Editing a nanobody against a DUF739 family protein

The target is a DUF739 family protein from Dysosmobacter.

Target sequence: MKIPRYGKLSARLRELGLSQTDLAYALHLSPGAISQRMQGNTAWNIEEMYRTMELCRISPEEMHIYFPDPATQRGRRSA

Starting nanobody, numbered sequentially along the chain like the target: QVQLQESGGGLVQAGGSLRLSCAASGSISSFSLLGWYRQAPGKEREQVAGISSNGLTFYADSVKGRFTISRDNDTVYLQMNSLKPEDTAVYYCAAKVARTSPSSRPRRYWGQGTQVTVSS

Predicted complex (target, then binder):
Amino acid sequence: MKIPRYGKLSARLRELGLSQTDLAYALHLSPGAISQRMQGNTAWNIEEMYRTMELCRISPEEMHIYFPDPATQRGRRSA
Amino acid sequence: QVQLQESGGGLVQAGGSLRLSCAASGSISSFSLLGWYRQAPGKEREQVAGISSNGLTFYADSVKGRFTISRDNDTVYLQMNSLKPEDTAVYYCAAKVARTSPSSRPRRYWGQGTQVTVSS
């Protein structure tokens, strides 16, 4: 069973009433490009992460929750 | 419940300017995104500009450098400069509001729209 790497980010978007299309617009990316990032198929650059955090009211201290390392995500899910 | 009311539309010559306003009646204190959209006859509604609750702004490529979104308390503005006939559309204000509890759903509100017509 696979757990999405960006599941917490997806949940945050839903909580805020935002769509991936809103995020694409804010990052100057296509909806497909955002979908690829959210699926873990393409990497986020630092500028994209910070703009996402600004849009989603995510503090720097919370960055690892929403943009987890794959190894960290595996360990964290056991908690 | 939130109601949004646009104003400031009208007829203007190409190269001119207009300033749209959107006033909220009701609470939008938990908004996530305020934005402007437009729809020309026979076309789909498109995003024009957005402003987040913490002031992040963003724009469609077609208006970047000409339009400026801003917010003052409960009013959001769209300053439209160097207007072109292609900017002719009904302009809509929208608010996306976070859910207030785990059992509620996020809310999306639209204004009635204001016509902007740019003549040659």

The structures and changes in binding described here come from computer predictions, and none was measured.

The first design made A98P+S104A in the nanobody's CDR3. A98 lay against target L16, while S104 had no lasting contact. The modelled interface improved, and this design became the baseline. P98 still rested on L16. Binder R99 no longer leaned on target E15, but now lay against target R14, despite their like charges, and hydrogen-bonded to its backbone. Binder P106 drew back from target G17. Proline restricts the backbone and may have steadied the loop, though the two edits cannot be separated.

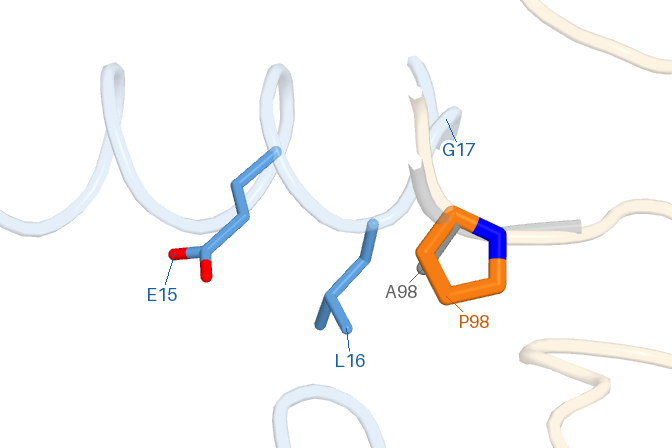
A98P beside target E15, L16 and G17, with the old side chain in gray, the new one in orange and target residues in blue. Dashes in these pictures mark polar contacts in a single prediction; the description keeps to bonds found in a majority of the models.

S30W+S103Q enlarged two serines. S30 in CDR1 grazed target R57, and S103 in CDR3 grazed target R14. The modelled interface deteriorated sharply, so the baseline stayed. The complex could not be placed reliably. One of the larger side chains may have crowded the edge of the site, but there were no dependable contacts to confirm this.

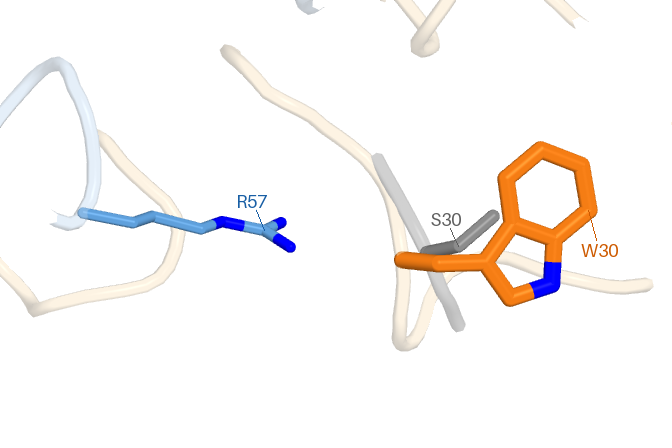
S30W with target R57.

Next came L56I+R99P. L56 in CDR2 sat against target E54 and L55. R99 in CDR3 had its contacts with target R14 and a backbone-to-backbone hydrogen bond with target E15. A steep deterioration of the modelled interface followed, and the pair was dropped. No trustworthy binding arrangement emerged. Proline lacks both arginine's reach and a backbone NH, so it may have undone those bonds, while isoleucine branches closer to the backbone than leucine and could have fitted differently.

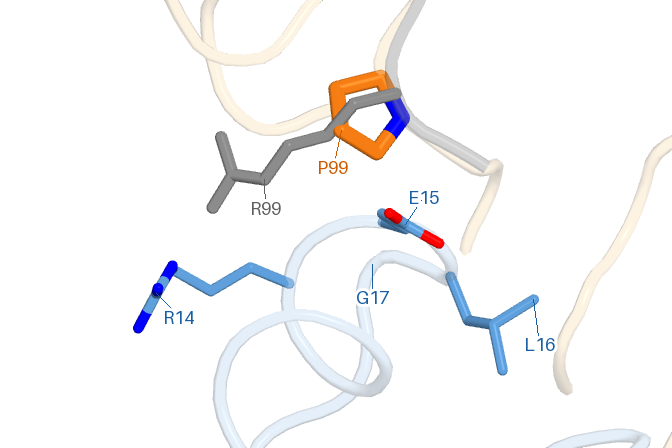
R99P with target R14, E15, L16 and G17.

F58K+K96R altered F58 in CDR2, which covered target Y25 and A26, and K96 in CDR3, which lay along target D22 and formed a salt bridge with it. The modelled interface became far worse, leaving the baseline in place. The nanobody's position was now uncertain. Lysine is a poor substitute for a ring on a largely nonpolar patch, and arginine, although still positive, has a broader tip that may not have suited the space by D22.

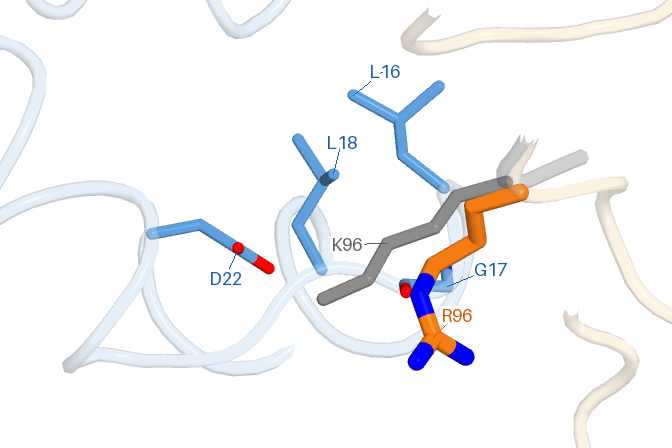
K96R overlaid on the earlier design's pose, with target L16, G17, L18 and D22.

In S32T+S52D, the CDR1 serine had hydrogen-bonded to the backbone of target L16 and nestled against L16 and L18. The CDR2 serine had only brushed target L55. This design was set aside after the modelled interface deteriorated severely. It gave no reliable pose. Threonine keeps a hydroxyl but adds a methyl in a possibly tight spot, and aspartate brings negative charge near a leucine and the acidic target E54.

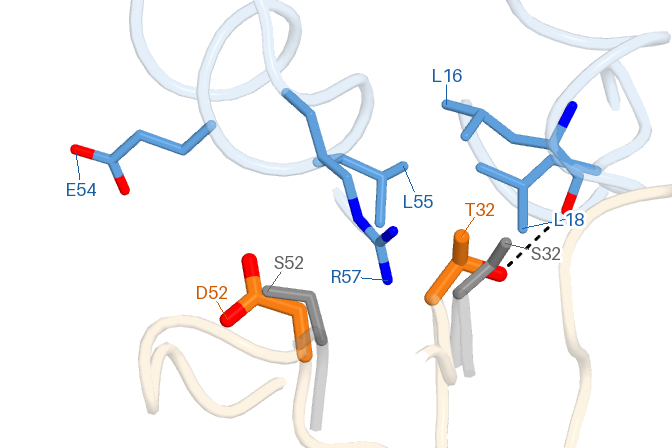
S32T and S52D with target L16, L18, E54, L55 and R57.

L33A+V97N changed two hydrophobic residues. L33 in CDR1 pressed against target L18 and D22, and V97 in CDR3 skimmed target L16 and G17. The modelled interface suffered badly, and neither edit was kept. The prediction could not settle on how the proteins met. Alanine probably left a gap over L18, and asparagine put a polar group near the greasy L16.

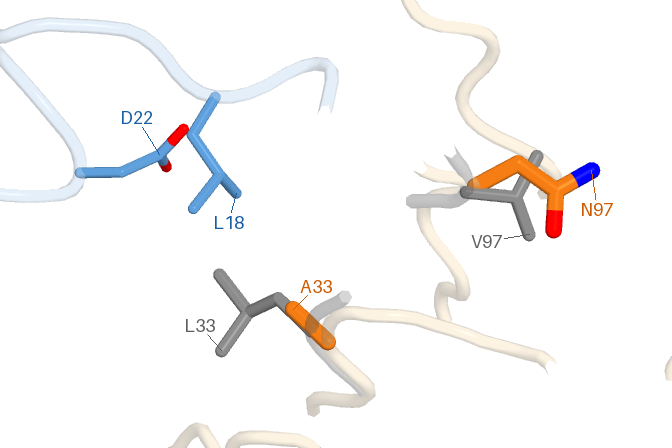
L33A and V97N superimposed on the earlier design's pose, with target L18 and D22.

P102L+P106N replaced two CDR3 prolines. The backbone of P102 had hydrogen-bonded to target R14, and P106 had been in faint contact with target G17. The modelled interface deteriorated, and both prolines were retained. Neither new residue held a steady contact. Binder L56 gained contact with target R51 and binder K96 with target L18, but that did not compensate. A more flexible loop may have presented its backbone less well to R14.

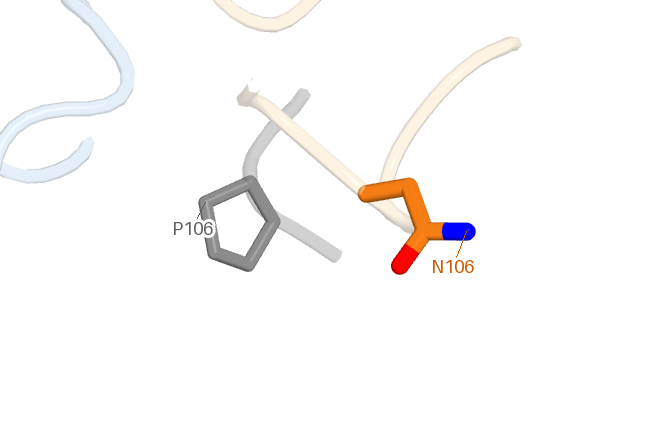
P106N with the old binder laid onto the new pose, where no target residue is close enough to be drawn.

S32A+T57I removed the CDR1 hydroxyl that bonded to the backbone of target L16 and changed a CDR2 threonine that just reached target R51. The result was a poorer modelled interface, so the baseline held. A32 still touched target L16 and L18 but lacked the hydrogen bond, and I57 stayed marginal. Binder R99 lost its hold on target R14, although binder K96 and P106 gained contact with target L18 and G17, respectively. The missing hydrogen bonds are a plausible cause.

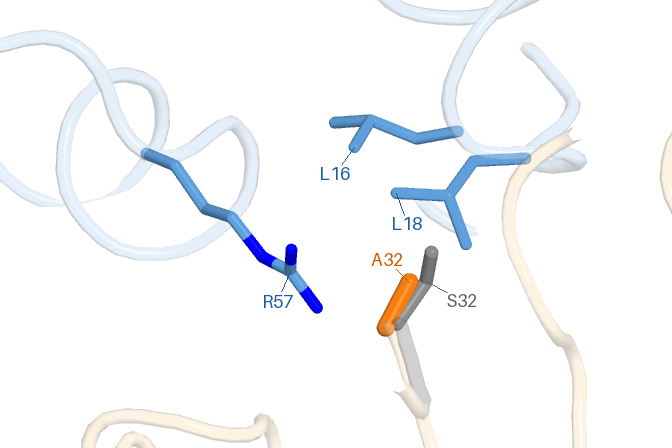
S32A with target L16, L18 and R57.

L56F+K96M put a ring in place of the CDR2 leucine lying on target E54 and L55, and a neutral chain in place of the CDR3 lysine paired with target D22. The modelled interface deteriorated greatly, and the design was discarded. No convincing complex was predicted. Methionine is roughly as long as lysine but cannot form a salt bridge, and phenylalanine may have been too bulky for the leucine's niche.

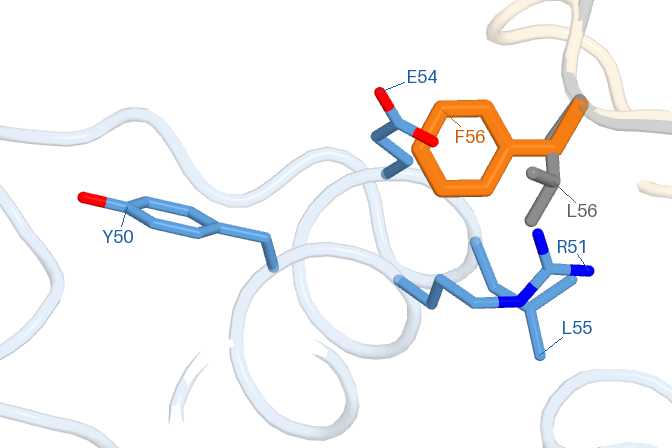
L56F placed on the earlier design's pose, with target Y50, R51, E54 and L55.

N54T+R105P followed. Binder N54 in CDR2 hydrogen-bonded to the backbone of target E54, whereas R105 in CDR3 had no consistent partner. With these edits the modelled interface improved, and both entered the baseline. T54 preserved the hydrogen bond with a shorter side chain, P105 made no steady contact, and binder K96 now also touched target L18. A less mobile bond donor or a stiffer CDR3 could each account for the gain.

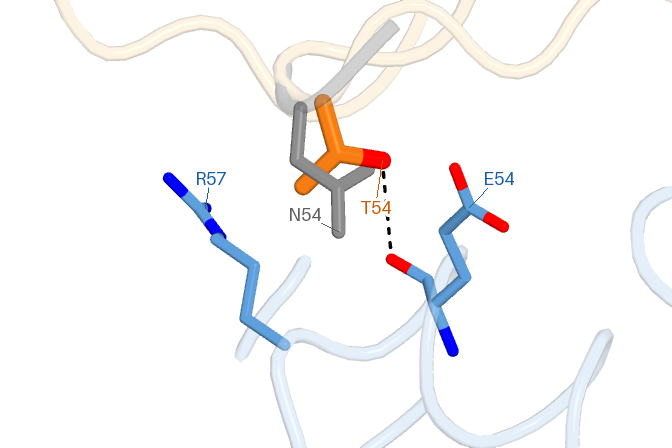
N54T with target E54 and R57.

L56F+P98L enlarged two contact residues. In the new baseline, L56 lay among target R51, E54 and L55, and P98 rested on target L16. The modelled interface came out much worse, and the baseline was unchanged. The binding geometry could not be resolved with confidence. Both designs containing F56 had now fared badly, consistent with a need for leucine's shape, but the loss of the proline was an equally possible cause here.

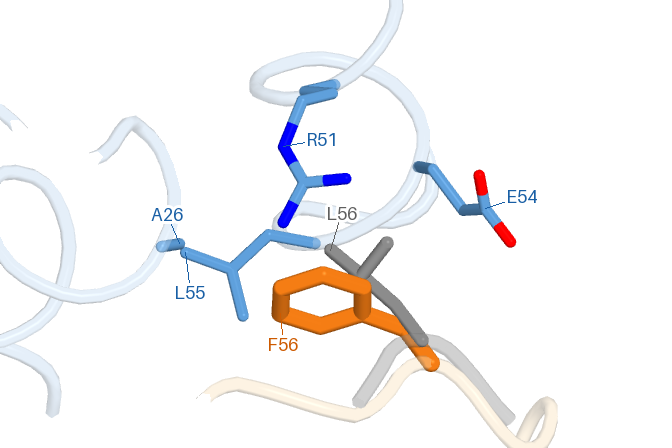
L56F overlaid on the earlier design's pose, with target A26, R51, E54 and L55.

S30K+A104T concerned the rim, where S30 in CDR1 brushed target R57 and A104 in CDR3 brushed target R14. The modelled interface deteriorated, and the edits were not carried forward. Neither replacement stayed in touch with the target. Binder R99 lost its hydrogen bond and packing with target R14, and binder P102 lost its bond to the same residue, while P106 regained target G17. This suggests that CDR3 shifted away from a useful anchor.

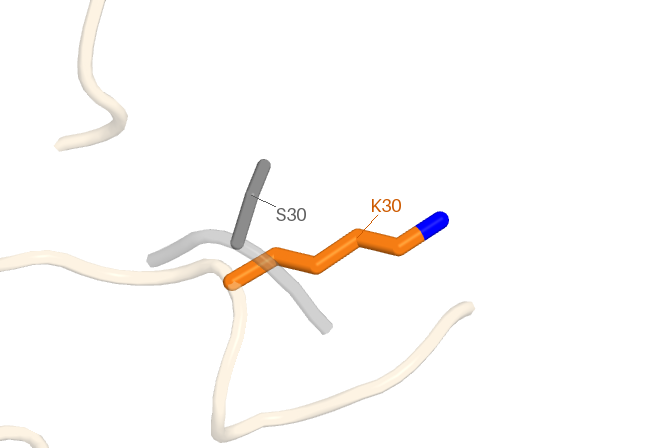
S30K, with no target residue near enough to be drawn.

F31Y+L56K added a hydroxyl to a CDR1 ring that by then only grazed target R57, and a charge to the CDR2 position lying against target R51, E54 and L55. Deterioration of the modelled interface was severe, so the baseline remained. The prediction offered no dependable pose. Lysine might have paired with E54, but it would also have approached the positive R51 and given L55 a poorer nonpolar partner. The tyrosine's part is unknown.

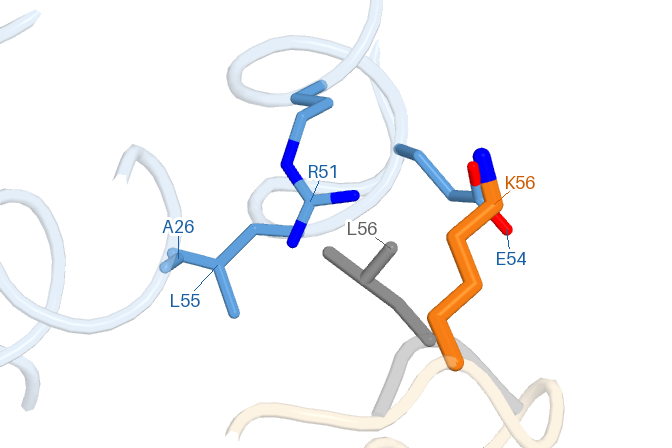
L56K superimposed on the earlier design's pose, with target A26, R51, E54 and L55.

T57Q+P98I exchanged the CDR2 threonine at the fringe of target R51 and the CDR3 proline on target L16. The modelled interface deteriorated steeply, and the pair was rejected. Q57 remained peripheral and I98 still touched L16, but binder K96 lost target L18 and binder P102 lost its bond to target R14. Touching L16 was evidently not enough, and a compact residue at 98 may help the rest of CDR3 lie correctly.

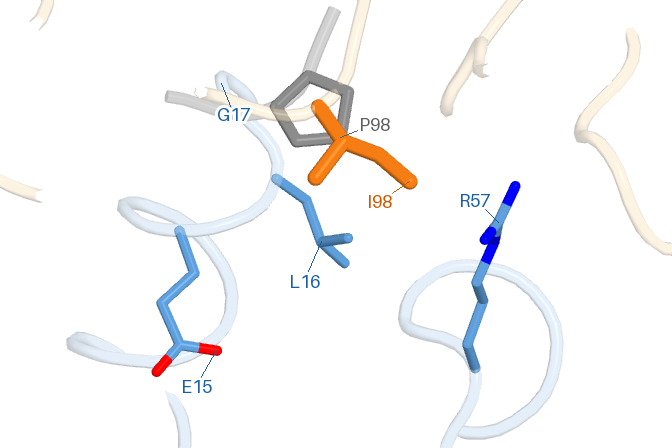
P98I with target E15, L16, G17 and R57.

T54V+F58Y took a hydroxyl from one CDR2 residue and gave one to another. T54 had bonded to the backbone of target E54, and F58 had covered target Y25 and A26. The modelled interface fell far below the baseline, which was kept. V54 lay against E54 without a hydrogen bond, and Y58 touched Y25 but no longer A26. Valine is nearly threonine's shape, which points to the hydroxyl's value, though the altered ring contact could have mattered as much.

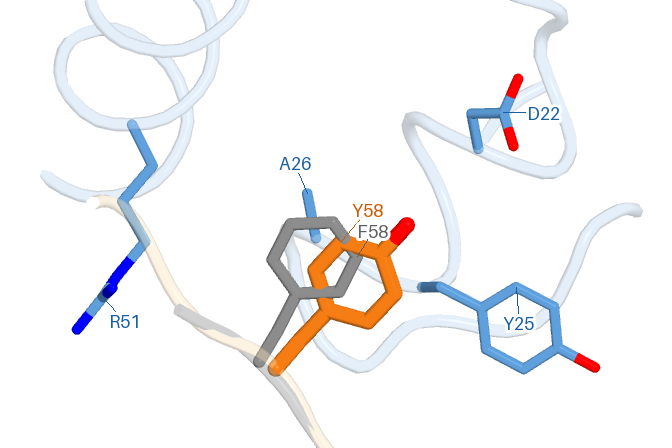
F58Y with target D22, Y25, A26 and R51.

V97P+P98L moved the proline one place earlier in CDR3. V97 had skimmed target L16 and G17, and P98 had sat on L16. Here the modelled interface deteriorated heavily, and the baseline stood. The nanobody could not be positioned with any certainty. Proline at 97 may have distorted the backbone next to the salt-bridging K96, and the design again had a larger residue at 98.

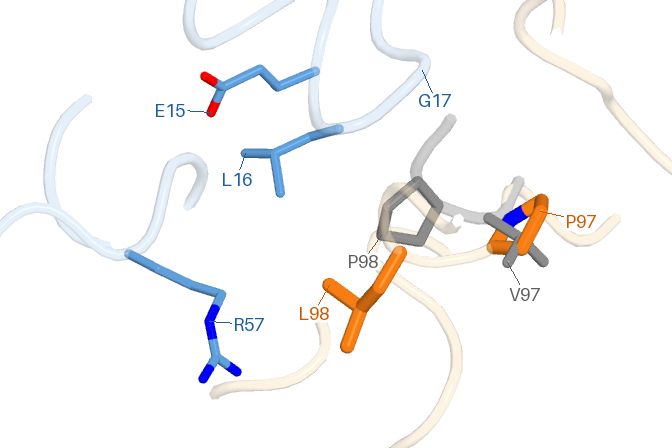
P98L and V97P with target E15, L16, G17 and R57.

V97F changed only the CDR3 valine that lightly touched target L16 and G17. The modelled interface improved, making this design the baseline. With no accompanying edit, the gain belongs to the phenylalanine. Yet F97 touched the same residues just as lightly, so the contacts do not explain it. The ring may have supported the loop from within the nanobody.

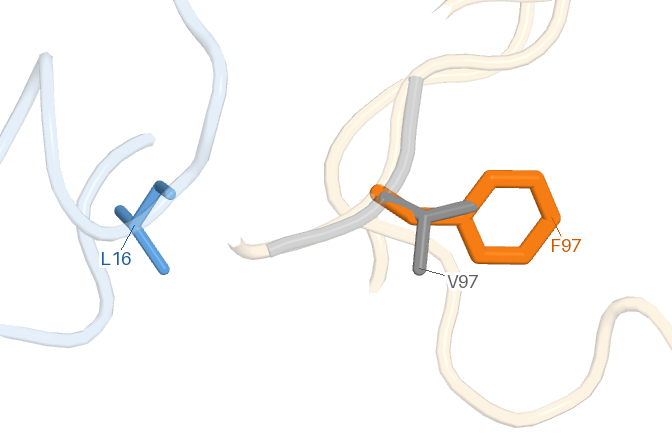
V97F with target L16.

F31I+T54N replaced the CDR1 ring grazing target R57 and restored asparagine at the CDR2 position bonded to the backbone of target E54. The modelled interface deteriorated, and neither edit was adopted. N54 kept that bond, and the backbones of binder I31 and T57 gained hydrogen bonds to target R57 and R51, respectively. Extra bonds thus did not ensure a better prediction. The outcome fits a preference for threonine at 54, but the edit at 31 prevents a firm conclusion.

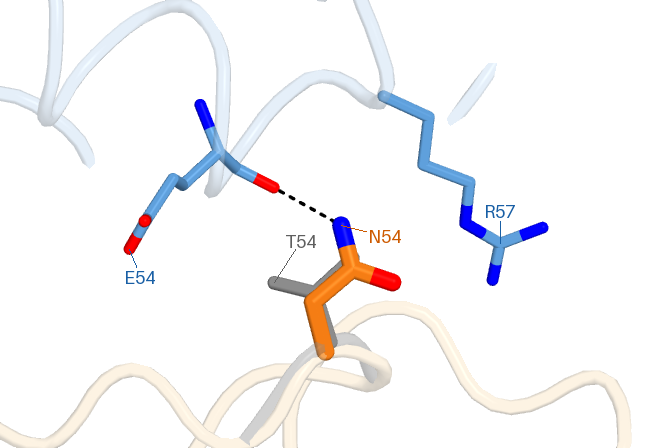
T54N with target E54 and R57.

K96Y+P98I altered the CDR3 lysine that touched target L18 and formed the salt bridge with D22, along with the proline on target L16. The modelled interface worsened drastically, so the baseline was retained. No credible pose was found. Tyrosine cannot supply the positive charge that complements D22, and isoleucine again added bulk at 98.

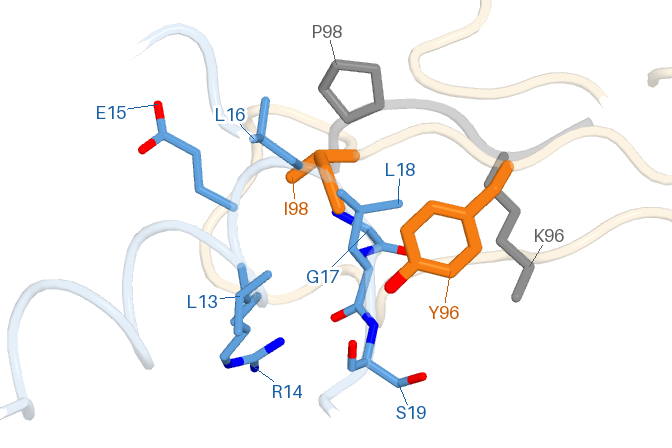
P98I and K96Y overlaid on the earlier design's pose, with target L13, R14, E15, L16, G17, L18 and S19.

The best design overall carried N54T+V97F+A98P+S104A+R105P. Its modelled interface was greatly improved over the starting one, although the predicted structure was only moderately confident.

Its sequence was: QVQLQESGGGLVQAGGSLRLSCAASGSISSFSLLGWYRQAPGKEREQVAGISSTGLTFYADSVKGRFTISRDNDTVYLQMNSLKPEDTAVYYCAAKFPRTSPSAPPRRYWGQGTQVTVSS

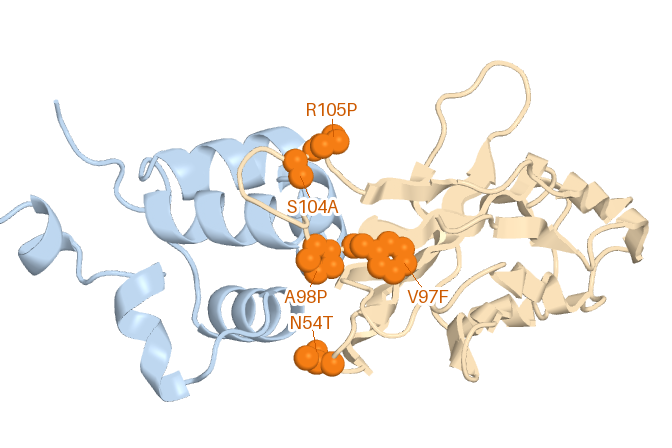
The whole final complex, with the target in pale blue, the nanobody in pale orange and the side chains that differ from the start as orange spheres.

Against this target, the predictions favored a binder that engaged the stretch from R14 to D22 with both hydrogen bonds and close packing. They favored lysine at binder position 96 for target D22, a compact proline at 98 on target L16, and a small hydroxyl at 32 for the backbone of L16, with leucine at 33 covering target L18. Binder R99 and P102 held the target's R14 and E15 region, and poorer designs repeatedly lost bonds to R14. Phenylalanine was favored at 97 despite its slight contact.

Across the rest of the site, the predictions favored threonine at binder 54 bonding to the backbone of target E54, leucine at 56 against target E54 and L55, and phenylalanine at 58 over target Y25 and A26. Binder Q47 on target Y25, S52 on target L55, and hydrogen bonds from binder S53 to target R57 and binder D61 to target H28 completed the modelled interface.

The predictions argued against replacing binder K96, L56 or F58 even with close relatives, enlarging position 98, removing the hydroxyl at 32 or 54, or putting charge on the nonpolar contacts. Because these edits were all made in pairs, each warning remains an inference. The favored designs kept the central contacts while changing the residues around them, most often in CDR3.